# Nanobody substitutions against exosporium protein C

The target is exosporium protein C from Cohnella xylanilytica.

Target sequence: MPVVLNYNATVVTPTVNGTSIPIPLAPGGVGVAAVVVNVPNSNQRFVEIKATVGLQGTSGIGGVLFVLFRDGVEIYRFRQDLLNGFNQYALVTLQAVDGNATVGPHTYTLGAQIQTPSSLVAAAVGPIDISATVIG

Starting nanobody, numbered sequentially: DVQLQASGGGSVQAGGSLRLSCVASQNDLSKYAVGWYRQVPGSQRERVALIVKQYIFYAGSVEGRFTISRDNAKNSIYLQMNNLKPEDSAVYYCRAERGREYWGQGTQVTVSS

Computed backbone of the complex, before any changes:
Amino acid sequence: MPVVLNYNATVVTPTVNGTSIPIPLAPGGVGVAAVVVNVPNSNQRFVEIKATVGLQGTSGIGGVLFVLFRDGVEIYRFRQDLLNGFNQYALVTLQAVDGNATVGPHTYTLGAQIQTPSSLVAAAVGPIDISATVIG
Amino acid sequence: DVQLQASGGGSVQAGGSLRLSCVASQNDLSKYAVGWYRQVPGSQRERVALIVKQYIFYAGSVEGRFTISRDNAKNSIYLQMNNLKPEDSAVYYCRAERGREYWGQGTQVTVSS
């Protein structure tokens, strides 16, 4: 029977419009959220990462690329399009499964950029949180 | 083994500025996630600033006041600390990570009111 071995979470803001983090065009990027979790020694283990990012597009259309890293190494990519061009809110929820984390502490970081070419102007406005659950 | 040397700490009055430097002697830091952490006695190290590829992260308590940068030609990372507050007093450590983590020795920052 798998059990929760450890957990940690970061809440940047729990509410819509609780922040405003502009998302730059590629090749630029911005960090949205990060969490550290310690992975205990276990015979079988994986880390489930969940995040919530509220977006707002204020003009244009395009795609927001989210990249999840473990300790600086990319493990997942996600895409959210904003296609209405005018004050569109989108609530992004994502999940990743990482079976390759070694024993010890690990930092999971979530970055965002707008893919080019694009006319999109957008920000992460909240809610924003990220959690890591070690299961084994 | 990456060897990291941190420097630039010191004593300053509140409202002042300091610039920390961290130099790697061997490995090319451009391939690493690099950052600054700080620790007050009795607490765990906390992340202050982090560069992962093109993505830069700051702790909320330093946003707008601190700037992390990287100079690949000098194999160095920097932390520009402006508008310093007494609560910024800590030992500051640089870190590099790519699968494995490496830490500098730390440099003391003391901010007096």

All structures and binding outcomes here come from computed models of the interface, not from measurements.

## 1. p.Leu50Trp

The binder bearing p.Leu50Trp was predicted to stick to the target less well than the baseline, the best design so far and at this point the starting nanobody. Leu50, in the binder's CDR2 loop, only grazed the target's Thr109. With tryptophan there, the model could not place the binder reliably, perhaps because the bulky indole did not fit.

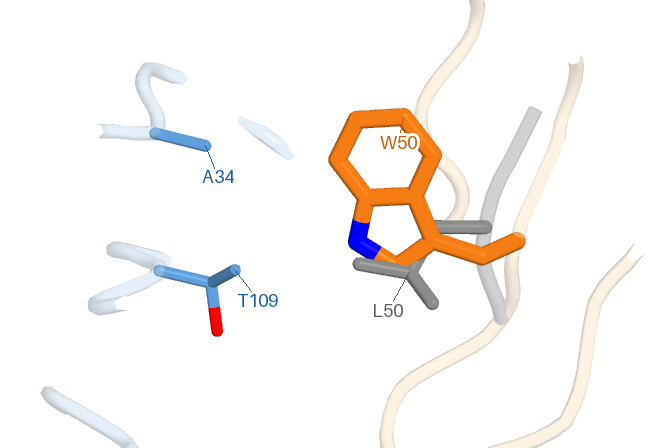
The p.Leu50Trp site beside target Ala34 and Thr109, with the old side chain gray, the new one orange and target residues blue. Only one of the repeated predictions is pictured each time, with dashes for its possible hydrogen bonds; a bond that most other predictions lack is treated as absent in the text.

## 2. p.Tyr55His

The binder with p.Tyr55His was expected to bind less avidly than the baseline. Tyr55, in CDR2, lay against the target's Gly29, Val30, Phe69, Gly111 and Ala112, a largely nonpolar patch. The histidine mutant had no dependable binding position. Its smaller, more polar ring was probably a poorer cover for that surface.

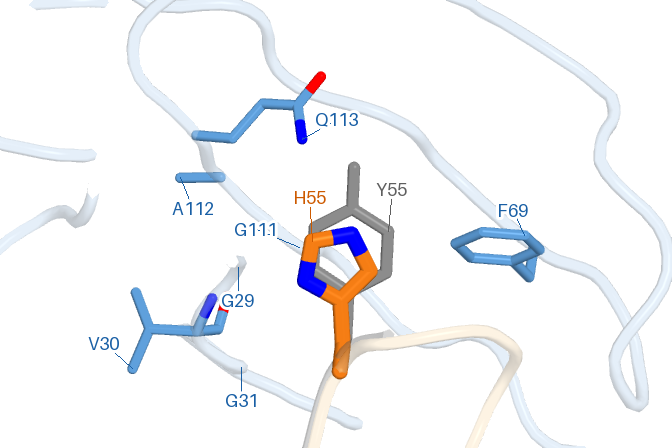
The p.Tyr55His mutant laid onto the baseline pose, with target Gly29, Val30, Gly31, Phe69, Gly111, Ala112 and Gln113.

## 3. p.Ala33Glu+p.Tyr55Met

Per the model, p.Ala33Glu+p.Tyr55Met probably lowered affinity. The binder's Ala33, in CDR1, had brushed the target's Gly72, while Tyr55 covered the nonpolar patch. No trustworthy complex emerged. Glutamate may have brought negative charge too near the target's Asp71, and methionine gave up a flat ring, but the two effects could not be separated.

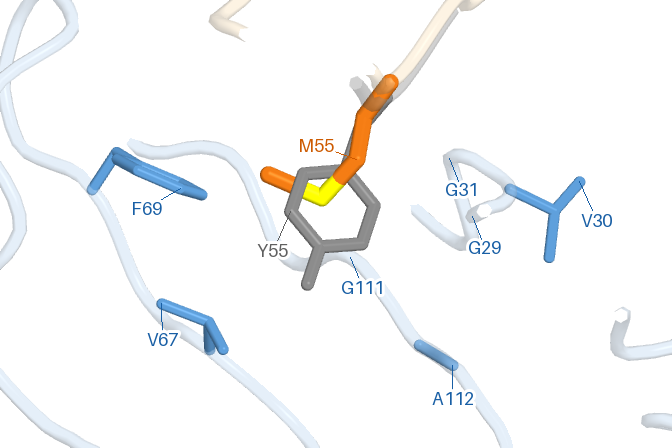
The p.Tyr55Met substitution laid onto the baseline pose, with target Gly29, Val30, Gly31, Val67, Phe69, Gly111 and Ala112.

## 4. p.Val52Ile

The binder bearing p.Val52Ile was predicted to hold the target less well than the baseline. Val52, in CDR2, rested against the target's Phe69 and Gly72, and with isoleucine the docking became uncertain. Both side chains are hydrophobic and beta-branched, so the result suggested little room for an extra carbon.

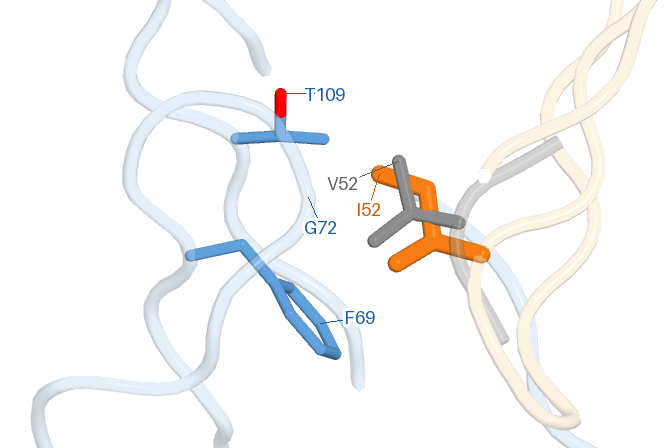
The p.Val52Ile site with target Phe69, Gly72 and Thr109.

## 5. p.Ala33Asp

The binder with p.Ala33Asp was expected to bind less avidly than the baseline. Alanine had made only a glancing contact with the target's Gly72, yet aspartate left the model without a convincing arrangement. Repulsion from the neighboring target Asp71, or simple crowding, would fit both this mutant and the one carrying Glu33.

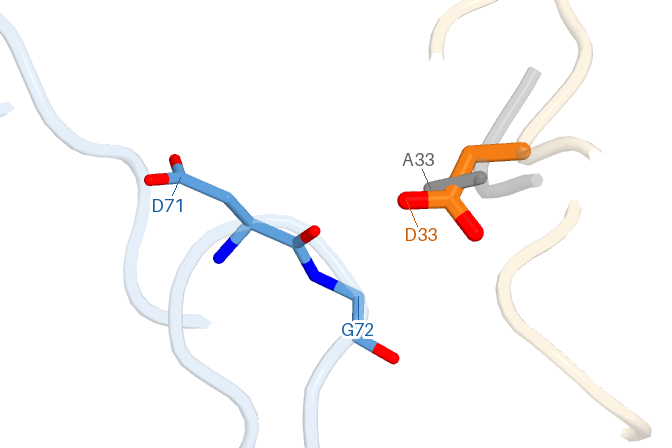
The p.Ala33Asp site with target Asp71 and Gly72.

## 6. p.Tyr55Phe+p.Phe57Tyr

Per the model, p.Tyr55Phe+p.Phe57Tyr probably reduced affinity. The pair removed a hydroxyl from the binder's ring at 55 and added one at 57, also in CDR2, where phenylalanine had contacted the target's Gly31, Ala33, Thr109 and Leu110. The mutant could not be positioned with confidence. Burying a hydroxyl without a partner is costly, but this mutant alone could not show which substitution was responsible.

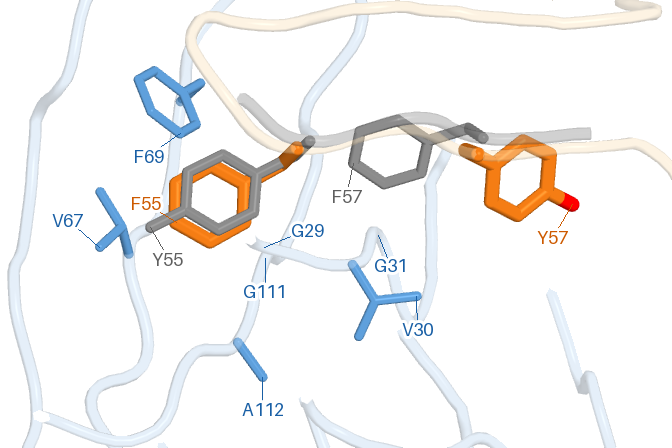
The p.Tyr55Phe+p.Phe57Tyr substitutions with target Gly29, Val30, Gly31, Val67, Phe69, Gly111 and Ala112.

## 7. p.Tyr55Phe+p.Phe57Ile

The binder bearing p.Tyr55Phe+p.Phe57Ile was predicted to stick better than the baseline, and replaced it. Phe55 kept the tyrosine's contacts and also reached the target's Val67. Ile57 stayed against the target's Gly31 and Ala33, trading Thr109 and Leu110 for Ala34.

Elsewhere, binder Val52 lost target Gly72, but binder Ala33 met target Asp71. In CDR3, Arg98 settled against target Val73, and the Gly99 backbone hydrogen-bonded to target Asp71. This mutant differed from the previous one only at 57, so isoleucine was favored over tyrosine there. The contribution of Phe55 was not isolated.

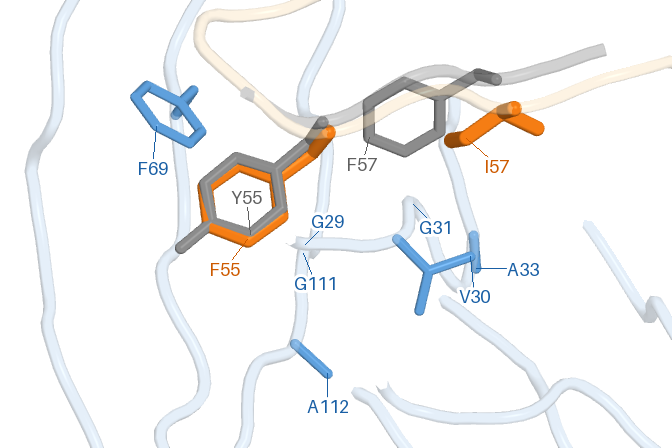
The p.Tyr55Phe+p.Phe57Ile substitutions with target Gly29, Val30, Gly31, Ala33, Phe69, Gly111 and Ala112.

## 8. p.Ile56Thr

The binder with p.Ile56Thr was expected to bind more avidly than the baseline, and the substitution was carried forward. Both isoleucine and threonine at this CDR2 position formed a backbone-to-backbone hydrogen bond with Gly31, in a target strand. Beta-branched residues suit the extended backbone typical of such pairing, but the unchanged contact did not explain the gain.

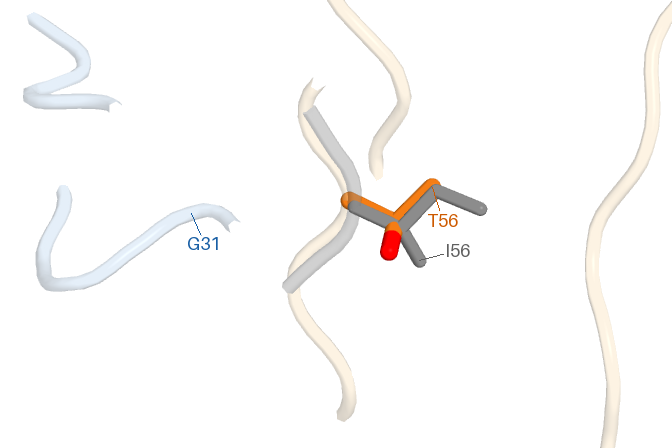
The p.Ile56Thr site with target Gly31.

## 9. p.Ile57Phe

Per the model, p.Ile57Phe probably lowered affinity relative to the baseline. The restored ring regained the target's Thr109 and Leu110 and gave up Ala34. Meanwhile, binder Val52 lost its contact with target Thr109, and Glu97, in CDR3, lost its hydrogen bonds to target Thr107. This single reversion favored isoleucine at 57, possibly because an aromatic ring there kept the rest of the binder from seating closely.

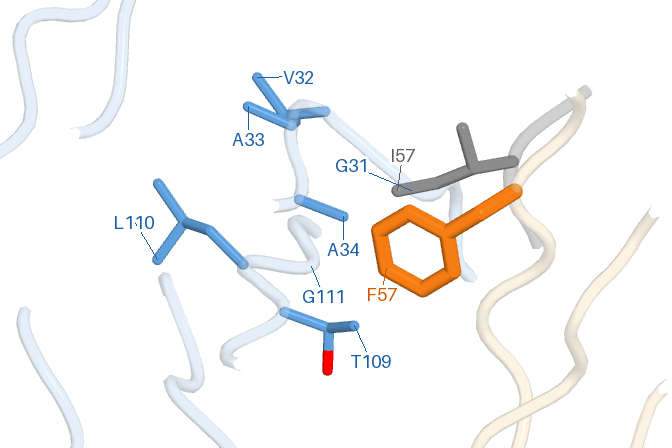
The p.Ile57Phe site with target Gly31, Val32, Ala33, Ala34, Thr109, Leu110 and Gly111.

## 10. p.Leu50Val+p.Arg98Gln

The binder bearing p.Leu50Val+p.Arg98Gln was predicted to stick far less well than the baseline. There, Leu50 leaned on the target's Thr109 and Arg98 on its Val73. The mutant yielded no credible complex. Both replacements were shorter and may have fallen short of their partners, and glutamine also removed a positive charge near the target's Asp71. Neither could be blamed individually.

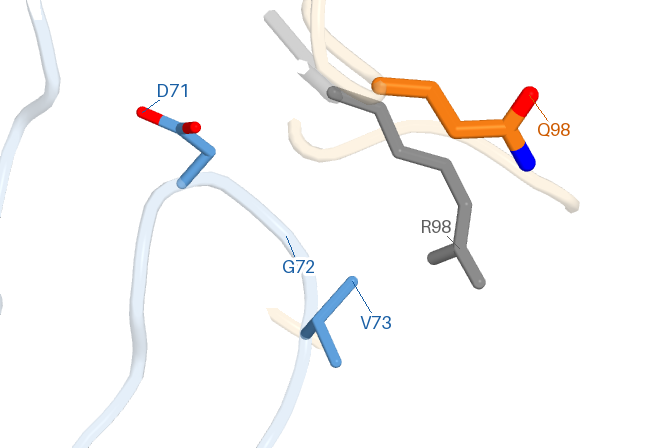
The p.Arg98Gln substitution with target Asp71, Gly72 and Val73.

## 11. p.Leu50Asn+p.Glu97Arg

The binder with p.Leu50Asn+p.Glu97Arg was expected to bind far less avidly than the baseline, and its placement was unresolved. Asparagine put a polar amide where leucine had met the target's Thr109. Glu97 had sat against the like-charged target Asp71, so arginine might seem a natural fit, but the glutamate had also hydrogen-bonded to the backbone and side chain of target Thr107. Losing those bonds may have outweighed any charge benefit, although Asn50 could equally have caused the drop.

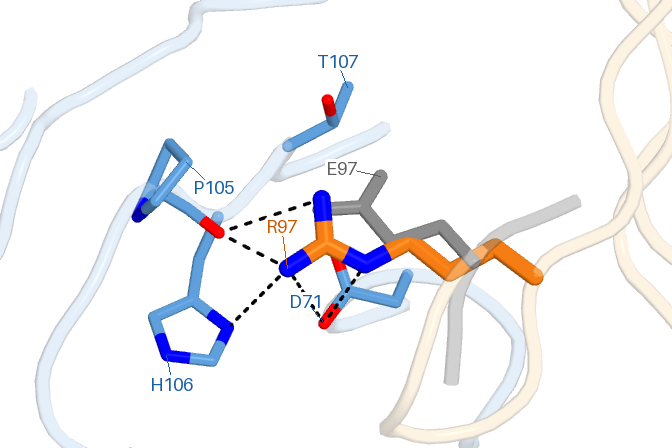
The p.Glu97Arg substitution with target Asp71, Pro105, His106 and Thr107.

## 12. p.Gly99Asn

Per the model, p.Gly99Asn probably boosted affinity, and this mutant became the baseline. The binder's backbone at 99 hydrogen-bonded to the target's loop residues Asp71 and Thr102 both before and after, so the contacts offered no clear explanation. Asparagine tolerates many of the turn shapes open to glycine while being less flexible, and may have steadied CDR3.

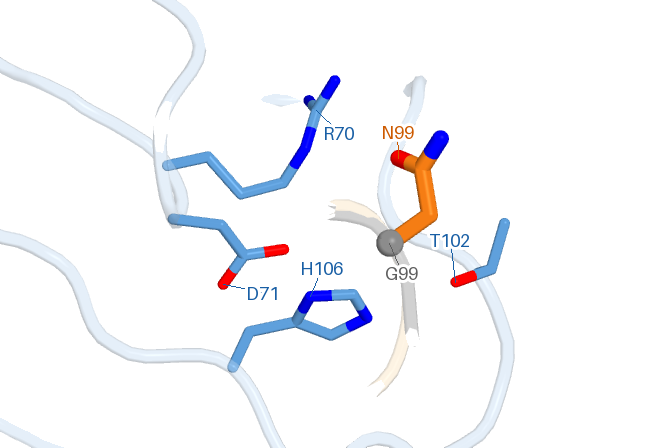
The p.Gly99Asn site with target Arg70, Asp71, Thr102 and His106.

## 13. p.Leu50Lys

The binder bearing p.Leu50Lys was predicted to hold the target far less well than the baseline. Leu50 had only skimmed the target's Ala34, Thr107 and Thr109, yet with lysine the model found no reliable fit. None of those neighbors could balance a positive charge. Together with the tryptophan, valine and asparagine mutants, this suggested a need for a medium-sized nonpolar residue, however light its contacts.

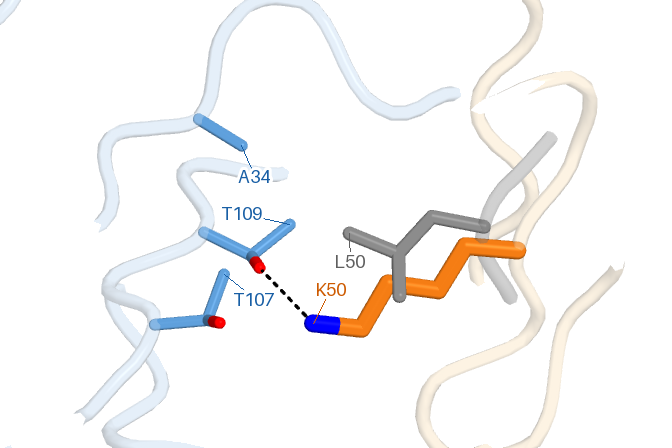
The p.Leu50Lys site with target Ala34, Thr107 and Thr109.

## 14. p.Glu97Asp

The binder with p.Glu97Asp was expected to bind less avidly than the baseline. Aspartate remained against the like-charged target Asp71 and kept a hydrogen bond to the side chain of target Thr107, but lost the one to its backbone. Binder Arg98 also came away from target Val73. Since the charge was unchanged, glutamate's extra reach probably made the difference.

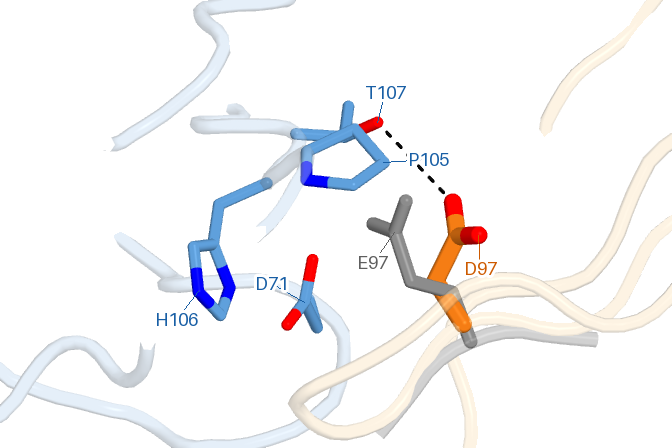
The p.Glu97Asp site with target Asp71, Pro105, His106 and Thr107.

## 15. p.Val34Ala+p.Thr56Ile

Per the model, p.Val34Ala+p.Thr56Ile probably raised affinity, and both substitutions were kept. The binder's position 34, in CDR1, made no lasting target contact with either residue, and position 56 retained its backbone bond to target Gly31, so the contacts did not account for the gain. Because threonine had earlier been preferred at 56, Ala34 may have helped indirectly by altering the nanobody's internal packing, but it was never tested alone.

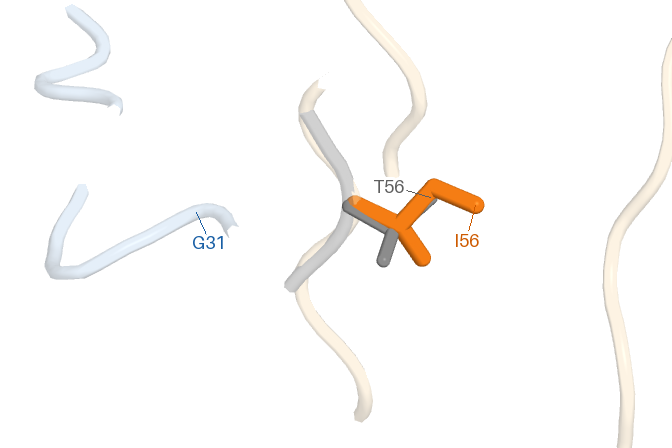
The p.Thr56Ile substitution with target Gly31.

## The resulting design

The best design overall carried p.Val34Ala+p.Tyr55Phe+p.Phe57Ile+p.Gly99Asn, with position 56 back at isoleucine. It was predicted to bind far better than the starting nanobody, through a confidently modelled interface.

Its sequence: DVQLQASGGGSVQAGGSLRLSCVASQNDLSKYAAGWYRQVPGSQRERVALIVKQFIIYAGSVEGRFTISRDNAKNSIYLQMNNLKPEDSAVYYCRAERNREYWGQGTQVTVSS

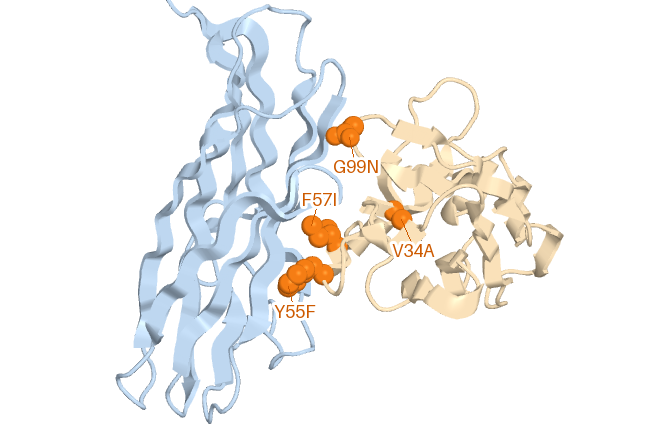
The whole final complex, with the target pale blue, the binder pale orange and side chains that differ from the start as orange spheres.

## What this target wants from a binder

The predictions favored a nonpolar CDR2 laid against the target's strands. Position 55 did best with a hydrophobic ring, Phe in the best design, covering target Gly29, Val30, Val67, Phe69, Gly111 and Ala112. Position 57 preferred isoleucine against target Gly31, Ala33 and Ala34. Between them, either isoleucine or threonine at 56 maintained the backbone bond to target Gly31. Binder Leu50 and Val52 were best left alone, both meeting target Thr109, with Val52 and the unvaried Lys53 against target Phe69.

In CDR3, the models favored Glu97, long enough to bond with both the backbone and side chain of target Thr107 despite the nearby Asp71. Arg98 lay against target Val73, and Asn99 touched target Thr102 while its backbone bonded to that residue and to Asp71. In CDR1, a small, neutral Ala33 sat against target Asp71.

The predictions argued against acidic residues at binder position 33, bulky or charged ones at 50, extra size at 52, histidine at 55, aromatic rings at 57 and a shorter acid at 97. Val or Asn at 50, Met at 55, Arg at 97 and Gln at 98 appeared only in unfavorable double mutants, so their individual costs remained uncertain.